# Shaping a helical minibinder against a bacterial nucleotidyl transferase domain

Target sequence: MAKKTTNLDRIIKSFQRELKKMGIRSERVVVFGSYANGTAREDSDIDLFVVSRDWEKYNLRERLEILGVAAVRILEPVQAQGVTPHEIETKQVPMYWWDVVKEASVG

Starting binder sequence: SLEKLKEDLEYMGYDLYMTFVNIKLEMALQANNPSMSPAAKRRARRRNLRRLKRLMKKMKRFKKAVKAFKKKKKKHKKKGHHHHHH

The two are predicted to dock like this:
């Protein structure tokens, strides 16, 4: 039964809708952390990596602020980071993001 | 009112979230700081992990408040009344 996966998919879609209202059209959303490695518990955070060209006009703090507003509007425990496709291609992501990006690229 | 409770929860949630963001940004900056020795980086990381642990306890309480709000919202919808409070 895929109840847990279905609930996660619904939460991600809601998060993307809130981001779209704020001008961020998500091209790719990557799940990492406990939900990605199957160790998630009921109270686990949902770790997301949001890829969008719309982040280009925002610095890291501004991106995190926008992501935070979206997360609180849906009242879900989403912990998200945002990068552009160009930043991934040129490896300009912070080092802690690099490990996440490499894991997501395998799947 | 449900609207005021939701607004209070959004404010609290954003404050907790931004505290979390600030700690994570500090960790990233320190991890990538070529002027810090490996030992200094390990001490800073340990300190920030303790700060995150304390923050997660507050986050747990906040998540319980959100769960209670969602349950209360469902009861309001089943009664078939919508209240708009000033």
């Amino acid at each position: 039964m895929a109840k847990k996966t279905t609930n996660l998919d619904r939460i991600i879609k809601s998060f993307q809708r809130e981001l779209k209202k704020m001008g961020i059209r998500s091209e790719r959303v990557v799940v990492f952390g406990s939900y990605a490695n199957g160790t998630a518990r009921e109270d686990s955070d949902i770790d997301l990596f949001v890829v969008s060209r719309d982040w280009e006009k925002y610095n890291l703090r501004e991106r995190l602020e926008i992501l935070g507003v979206a997360a609180v509007r849906i009242l879900e425990p989403v912990q998200a980071q945002g990068v552009t496709p160009h930043e991934i291609e040129t490896k300009q992501v912070p080092m802690y993001w690099w490990d996440v990006v490499k894991e997501a690229s395998v799947g | 009112s449900l609207e005021k409770l939701k607004e209070d929860l959004e404010y609290m949630g954003y404050d907790l979230y931004m505290t979390f963001v600030n700690i994570k940004l500090e960790m990233a900056l320190q991890a990538n700081n070529p002027s810090m020795s490996p030992a200094a980086k390990r001490r800073a990381r340990r300190r920030n992990l303790r700060r995150l642990k304390r923050l997660m306890k507050k986050m747990k309480r906040f998540k319980k408040a959100v769960k209670a709000f969602k349950k209360k919202k469902k009861k309001h919808k089943k009664k078939g009344h919508h209240h708009h409070h000033h």

The target is a bacterial polymerase nucleotidyl transferase domain-containing protein, and the binder is an 86-residue helical miniprotein. The site on the target comprises a helical face from Leu60 to Arg73, the following loop from Leu75 to Pro77, the strand residue Gln79, and an acidic loop from Glu42 to Asp45.

All structures and binding effects described here come from computation, not experiment. Each mutant is built on the incumbent, the best design so far, and compared with it. Its substitutions carry forward only if it becomes the new incumbent.

## The binder's helices and the target's helical face

L25I+F69V, with one substitution in each binder helix, gives a predicted loss. Both changes keep a hydrophobic side chain but put a branch next to the backbone, which helices tend to dislike. Neither the starting design nor this mutant can be placed reliably on the target, so contacts offer no explanation.

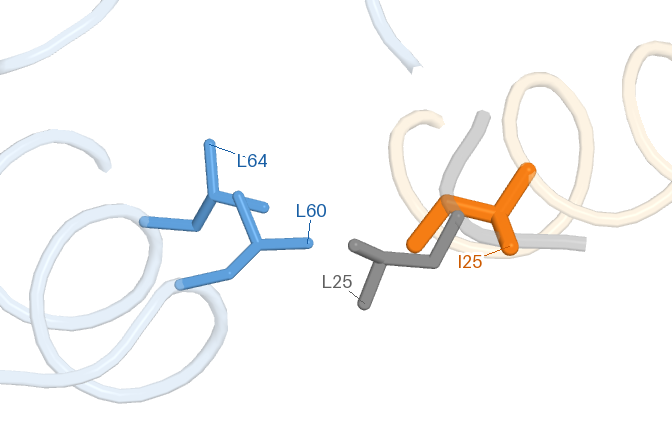
Binder substitution L25I is shown with target Leu60 and Leu64, with the old side chain in gray, the new one in orange and target residues in blue. In every panel, a dashed line is a polar contact in that particular model; the description keeps to bonds found in a majority of the models.

With K6R+Y17G, predicted affinity is lower. The first substitution keeps a positive charge in helix 1, while the second trades an aromatic ring for flexible glycine. That could loosen the helix, but the binding geometry remains uncertain and the two effects cannot be separated.

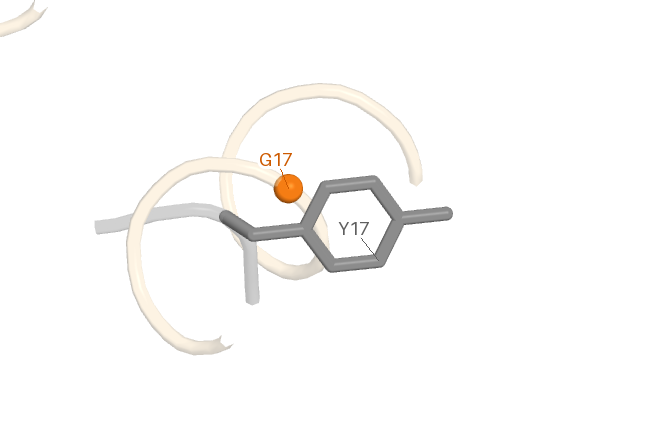
Y17G is shown with the old binder superposed on the new pose, and no target residue is near enough to draw.

E10Q+K53R produces a large predicted gain and becomes the incumbent. The binder now adopts a well-defined position. Its Gln10, in helix 1, rests against target Val72 and Leu75 and hydrogen-bonds to the backbone of Arg73. Its Arg53, in helix 2, touches target Gly107.

Glutamine is about the size of glutamate, but it is neutral and can donate a hydrogen bond. That plausibly suits the end of the target helix, where backbone carbonyls lie beside hydrophobic side chains, although this mutant alone cannot apportion the credit.

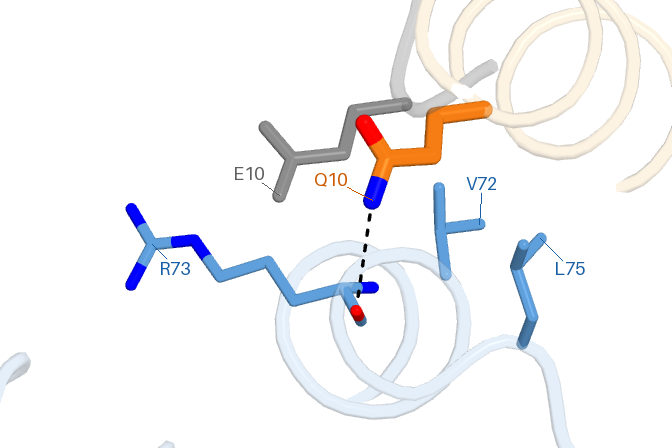
Binder substitution E10Q is shown with target Val72, Arg73 and Leu75.

V21I+K24M leaves predicted affinity about the same, and the incumbent stays. In helix 1, Ile21 keeps valine's contact with target Leu64 and also reaches Glu65, while Met24 lies against target Trp97 and Val100 as lysine does. Binder Tyr14 loses contact with target Gly68 and Val72, so the packing seems to be redistributed without net benefit.

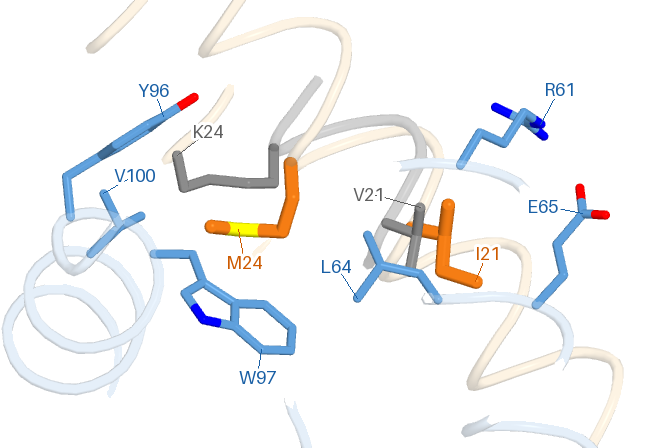
V21I and K24M appear with target Arg61, Leu64, Glu65, Tyr96, Trp97 and Val100.

The modelled interaction gets much weaker with Y17L+L52M. In the incumbent, Tyr17 covers target Leu64 and Gly68 and hydrogen-bonds to the Leu64 backbone, while binder Leu52 touches target Ala104. The mutant has no dependable placement.

A glycine leaves a shallow patch on a helix that a flat ring can cover. Leucine has neither tyrosine's ring nor its hydroxyl, which makes Y17L the likelier cause, though L52M may contribute.

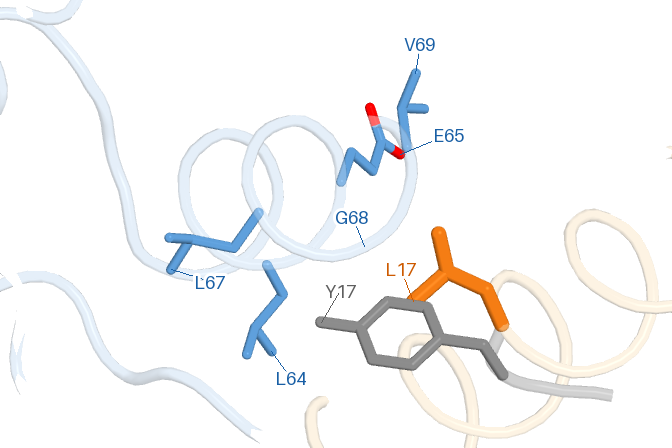
Y17L is shown with target Leu64, Glu65, Leu67, Gly68 and Val69.

Q10E+K24M is computed to be strongly unfavorable. Binder Glu10 still touches target Val72, but lacks glutamine's contact with Leu75 and its hydrogen bond to the Arg73 backbone. Binder Tyr14 and Arg53 also lose packing, whereas Met24 retains target Trp97 and Val100. Because K24M is tolerated alongside V21I, suspicion falls on Q10E: a carboxylate cannot donate a hydrogen bond and is costly to shield from water.

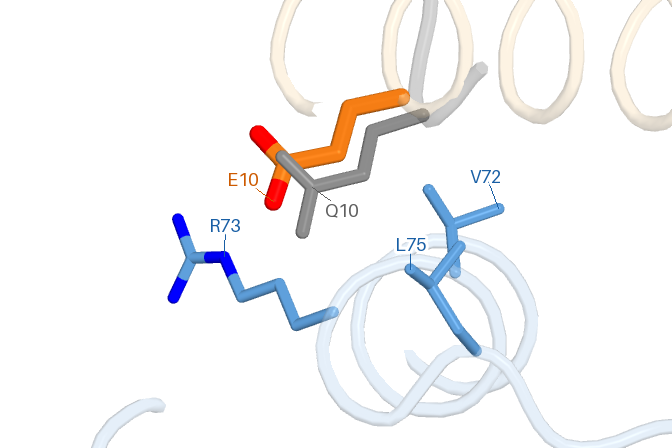
Q10E is shown beside target Val72, Arg73 and Leu75.

## The flanks of the interface and the acidic loop

A28D+K60R yields a predicted gain, and both substitutions pass into the incumbent. Neither binder position, 28 in helix 1 or 60 in helix 2, has a persistent contact with the target before or after the change. Direct contacts do not explain this result.

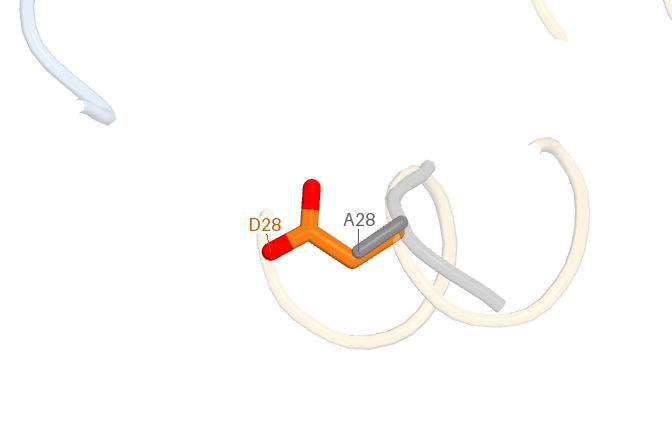
Binder substitution A28D is shown, with no target residue close enough to include.

Predicted affinity is far lower for Q10E+K63R. The incumbent uses Gln10 at the end of the target helix and Lys63, in helix 2, for a salt bridge to target Asp45. The mutant no longer settles into a reliable arrangement. Arginine preserves the positive charge, and Q10E has already accompanied a large predicted loss, so the glutamate is again the main suspect. K63R is not cleared, however.

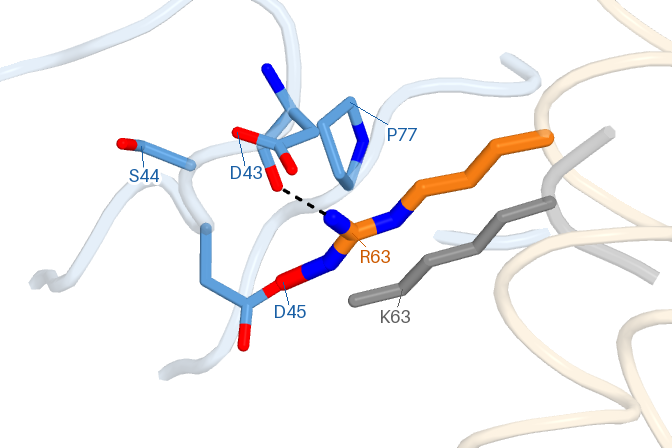
K63R appears with target Asp43, Ser44, Asp45 and Pro77.

M18K+F62M brings a large predicted loss. Before the change, binder Met18 lies against target Glu65 and binder Phe62 only grazes target Leu75. Afterward, the binder's position is uncertain. Lysine near glutamate might suggest a salt bridge, but methionine may be better shaped to cover the nonpolar stem of Glu65. Removing Phe62 could also disturb the binder's own packing.

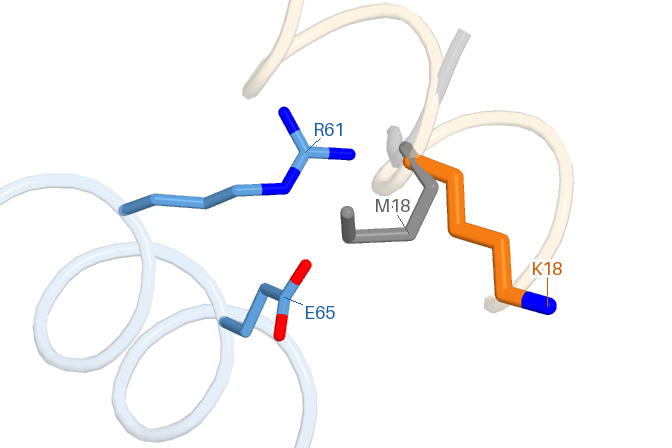
M18K is shown with target Arg61 and Glu65.

For L49W+R53V, the modelled interaction gets weaker. In helix 2 of the incumbent, Leu49 contacts target Glu103 and Ala104, while Arg53 touches target Ala104 and Gly107 and hydrogen-bonds to the Ala104 backbone. Neither replacement maintains a contact. Valine probably lacks the reach and tryptophan may fit poorly, so either could be responsible.

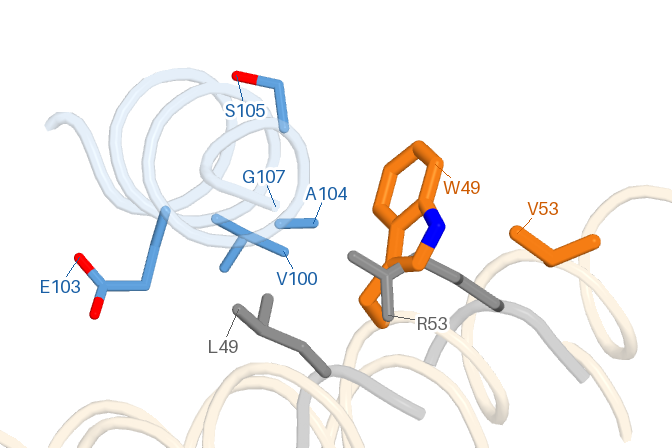
L49W and R53V appear with target Val100, Glu103, Ala104, Ser105 and Gly107.

F20R+F69W is computed to be favorable and takes over as the incumbent. In helix 1, Phe20 packs against target Trp97 and Val101, whereas Arg20 forms a salt bridge with target Asp45. In helix 2, Trp69 keeps phenylalanine's contact with target Leu75.

A long cationic side chain complements the acidic loop, and a broader ring may cover the leucine more fully. Either or both could account for the predicted gain. A position that makes hydrophobic contacts can evidently have a charged partner within reach too.

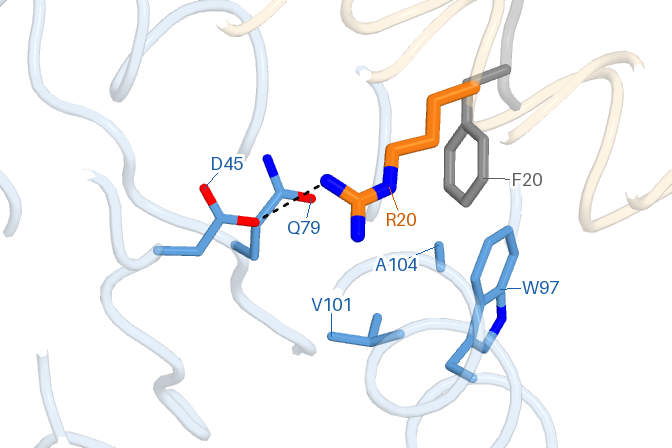
F20R is shown with target Asp45, Gln79, Trp97, Val101 and Ala104.

V21T+K63Y leads to much lower predicted affinity. Binder Lys63 hydrogen-bonds to the backbone of target Asp43 and pairs with Asp45. Tyr63 instead lies against target Glu76 and Pro77, bonding to the Glu76 backbone. Binder Thr21 still touches target Leu64, but binder Tyr17 leaves that leucine for target Ala71, Val72 and the Val78 backbone, and binder Tyr14 loses target Gly68. Both the missing charge pair and the rearranged packing are plausible causes.

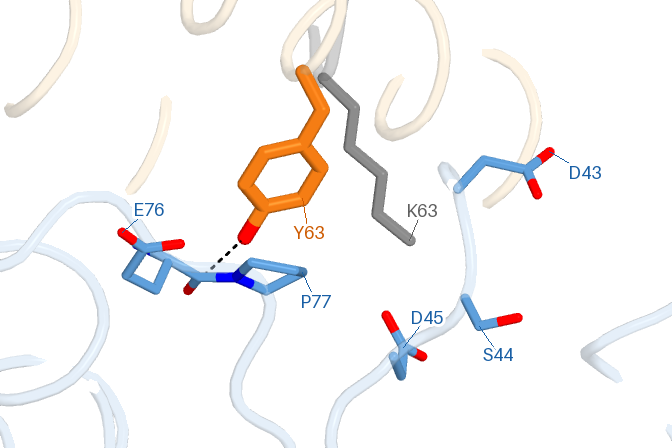
K63Y is shown with target Asp43, Ser44, Asp45, Glu76 and Pro77.

## The binder's periphery and the surface around target Leu64

R45K+F62V is computed to be roughly neutral and is not retained. Binder position 45 makes no lasting target contact as arginine or lysine, and Val62 gives up only phenylalanine's faint touch on target Leu75. Both helix 2 positions seem peripheral to the interface.

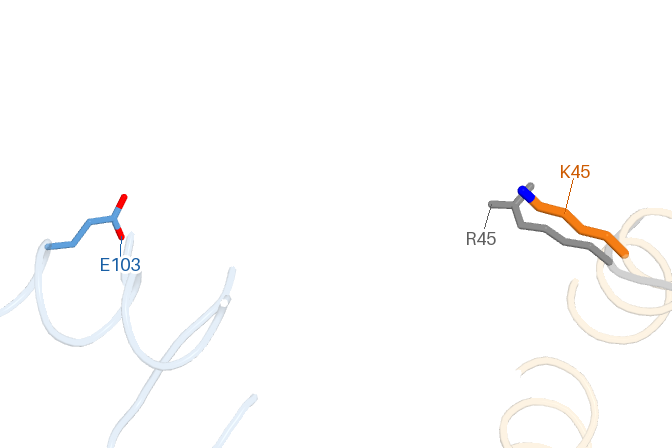
Binder substitution R45K is shown with target Glu103.

A large predicted loss follows from V21T+R45H. Binder position 45 remains without a stable partner, and Thr21 meets target Leu64 as valine does. Yet binder Tyr17 again loses its packing and hydrogen bond at Leu64, and binder Tyr14 loses target Gly68.

The same disruption in both V21T mutants points toward threonine. It has nearly valine's shape but replaces a methyl with a hydroxyl, which probably suits this hydrophobic patch poorly.

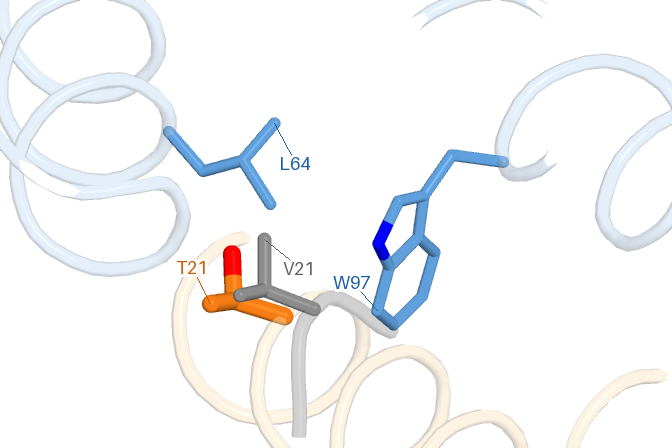
V21T appears beside target Leu64 and Trp97.

With R45H+M59F, the modelled interaction is essentially unchanged, so the incumbent stands. Binder Met59 only brushes target Gln79, and neither Phe59 nor His45 holds a contact. The apparent tolerance of R45H here strengthens the case against V21T in the preceding mutant.

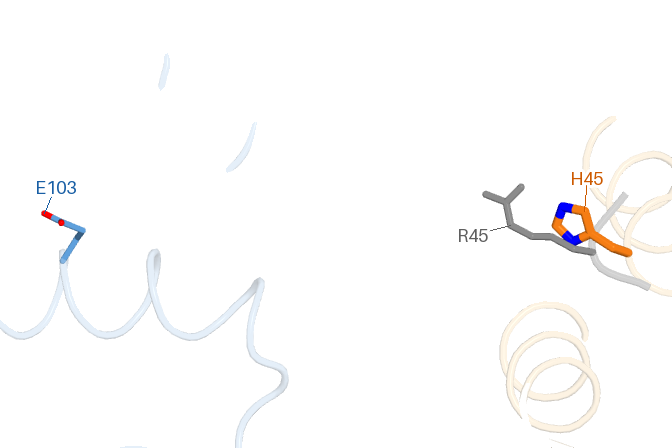
Binder substitution R45H is shown with target Glu103.

G13F+K63E makes the modelled interaction far weaker. In helix 1, Gly13 scarcely reaches target Val72, while Phe13 spreads over target Ala71, Val72, Leu75 and Glu76. Meanwhile, binder Glu63 gives up lysine's bonds to the acidic loop and puts a negative charge near target Asp45. Repulsion is the natural explanation, although the added ring might also crowd the interface.

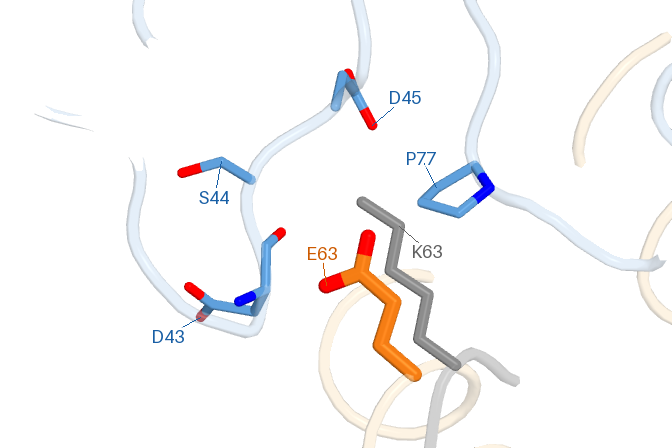
K63E appears with target Asp43, Ser44, Asp45 and Pro77.

Predicted affinity holds about level for L25V+R45H, which is not carried forward. Binder Leu25 skims target Leu60 and Arg61, Val25 sits against that arginine, and binder position 45 stays unengaged. The binder also shifts: its Tyr14 leaves target Gly68 and Val72, while its Tyr17 gains target Ala71 and Val72 and moves its hydrogen bond from the Leu64 backbone to that of Glu76. This particular hydrogen bond therefore seems replaceable, at least while the ring still touches Leu64.

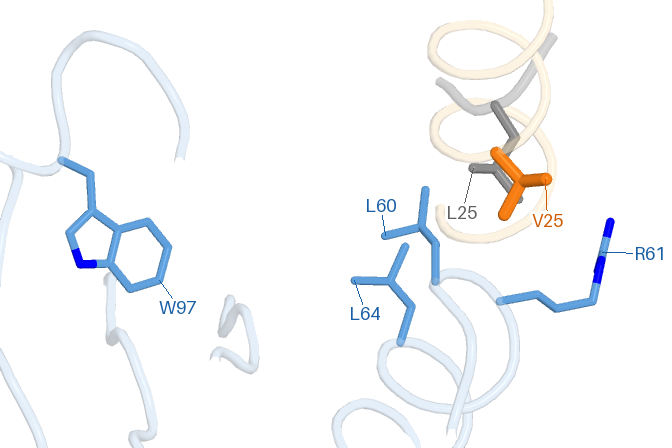
L25V is shown with target Leu60, Arg61, Leu64 and Trp97.

K24I+K70T is computed to be unfavorable. Lys24 has no lasting contact in this incumbent, whereas Ile24 reaches target Leu64, Trp97 and Val100. In helix 2, Thr70 loses lysine's salt bridge to target Glu76 and its hydrogen bond to the Leu75 backbone.

Elsewhere, binder Tyr17, Asp28 and Arg45 pick up target Ala71, Leu60 and Asp99, respectively. However, Tyr17 loses its bond to target Leu64, and binder Tyr14 leaves target Gly68 and Val72. The new contacts apparently fail to repay what is lost at the loop and along the helix.

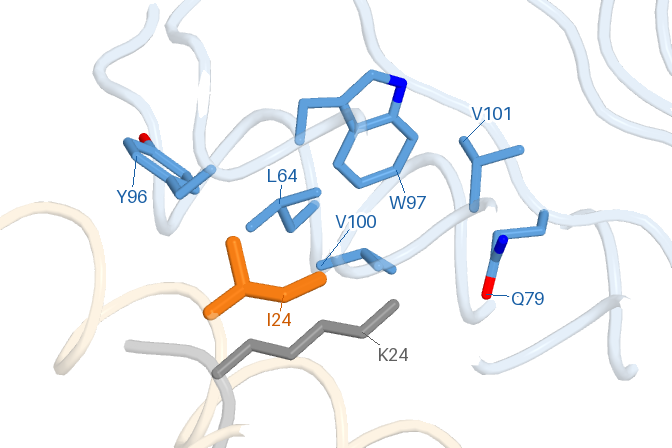
K24I appears with target Leu64, Gln79, Tyr96, Trp97, Val100 and Val101.

M18Y+R45H results in a large predicted loss. Binder Tyr18 touches target Glu65 as methionine does, and position 45 remains free of steady contacts. The binder shifts, though, and its Tyr17 loses both packing and hydrogen bonding at target Leu64. Since R45H is tolerated in other pairings, the likelier cause is a rigid ring that cannot adapt to this spot as methionine can.

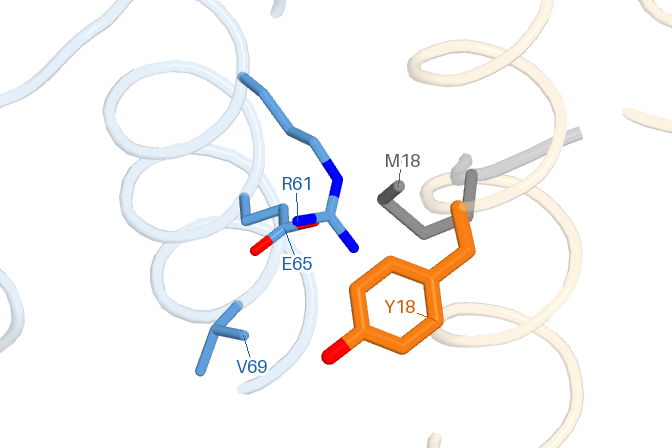
M18Y is shown with target Arg61, Glu65 and Val69.

## The interface as a whole

The best design overall is the incumbent established by F20R+F69W. It carries E10Q+F20R+A28D+K53R+K60R+F69W, its interface is modelled with confidence, and its predicted affinity is far higher than that of the starting design.

Final binder sequence: SLEKLKEDLQYMGYDLYMTRVNIKLEMDLQANNPSMSPAAKRRARRRNLRRLRRLMKKMRRFKKAVKAWKKKKKKHKKKGHHHHHH

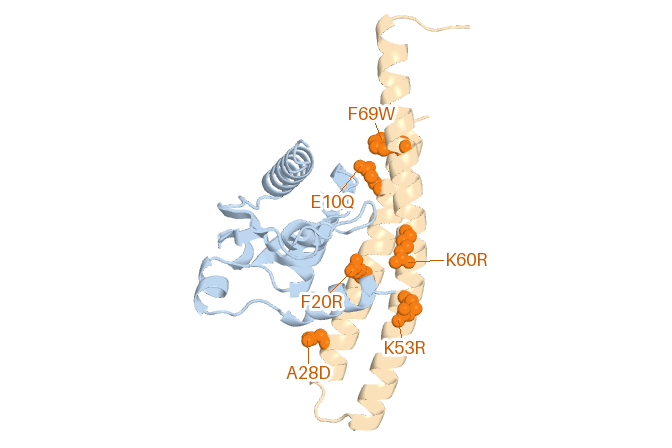
The final complex is shown with the target in pale blue, the binder in pale orange and the side chains that differ from the start as orange spheres.

Along the target helix, the predictions favor uncharged binder side chains. Position 10 is best served by a neutral hydrogen-bond donor, with glutamine reaching the target's Arg73 backbone beside Val72 and Leu75. The rings of binder Tyr14 and Tyr17 cover the surface around target Gly68, and Tyr17 hydrogen-bonds to the Leu64 and Gly68 backbones. Flexible Met18 lies against target Glu65, a small hydrophobic residue at binder position 21 meets target Leu64, and binder Asn22 hydrogen-bonds to target Arg61.

At the loops, the predictions favor hydrophobic cover for target Leu75, supplied by binder Leu9, Val66 and Trp69, and long positive side chains opposite the carboxylates. Binder Arg20 and Lys63 pair with target Asp45, binder Lys67 with target Glu42, and binder Lys70 with target Glu76. Binder positions 45, 59 and 62 appear more permissive.

The models argue against glutamate at binder position 10, losing the ring at 17, lysine or tyrosine at 18, threonine at 21, and removing the positive charge at 63 or 70. Because every mutant changes two residues, each of these preferences is an inference from paired substitutions and their computed contacts.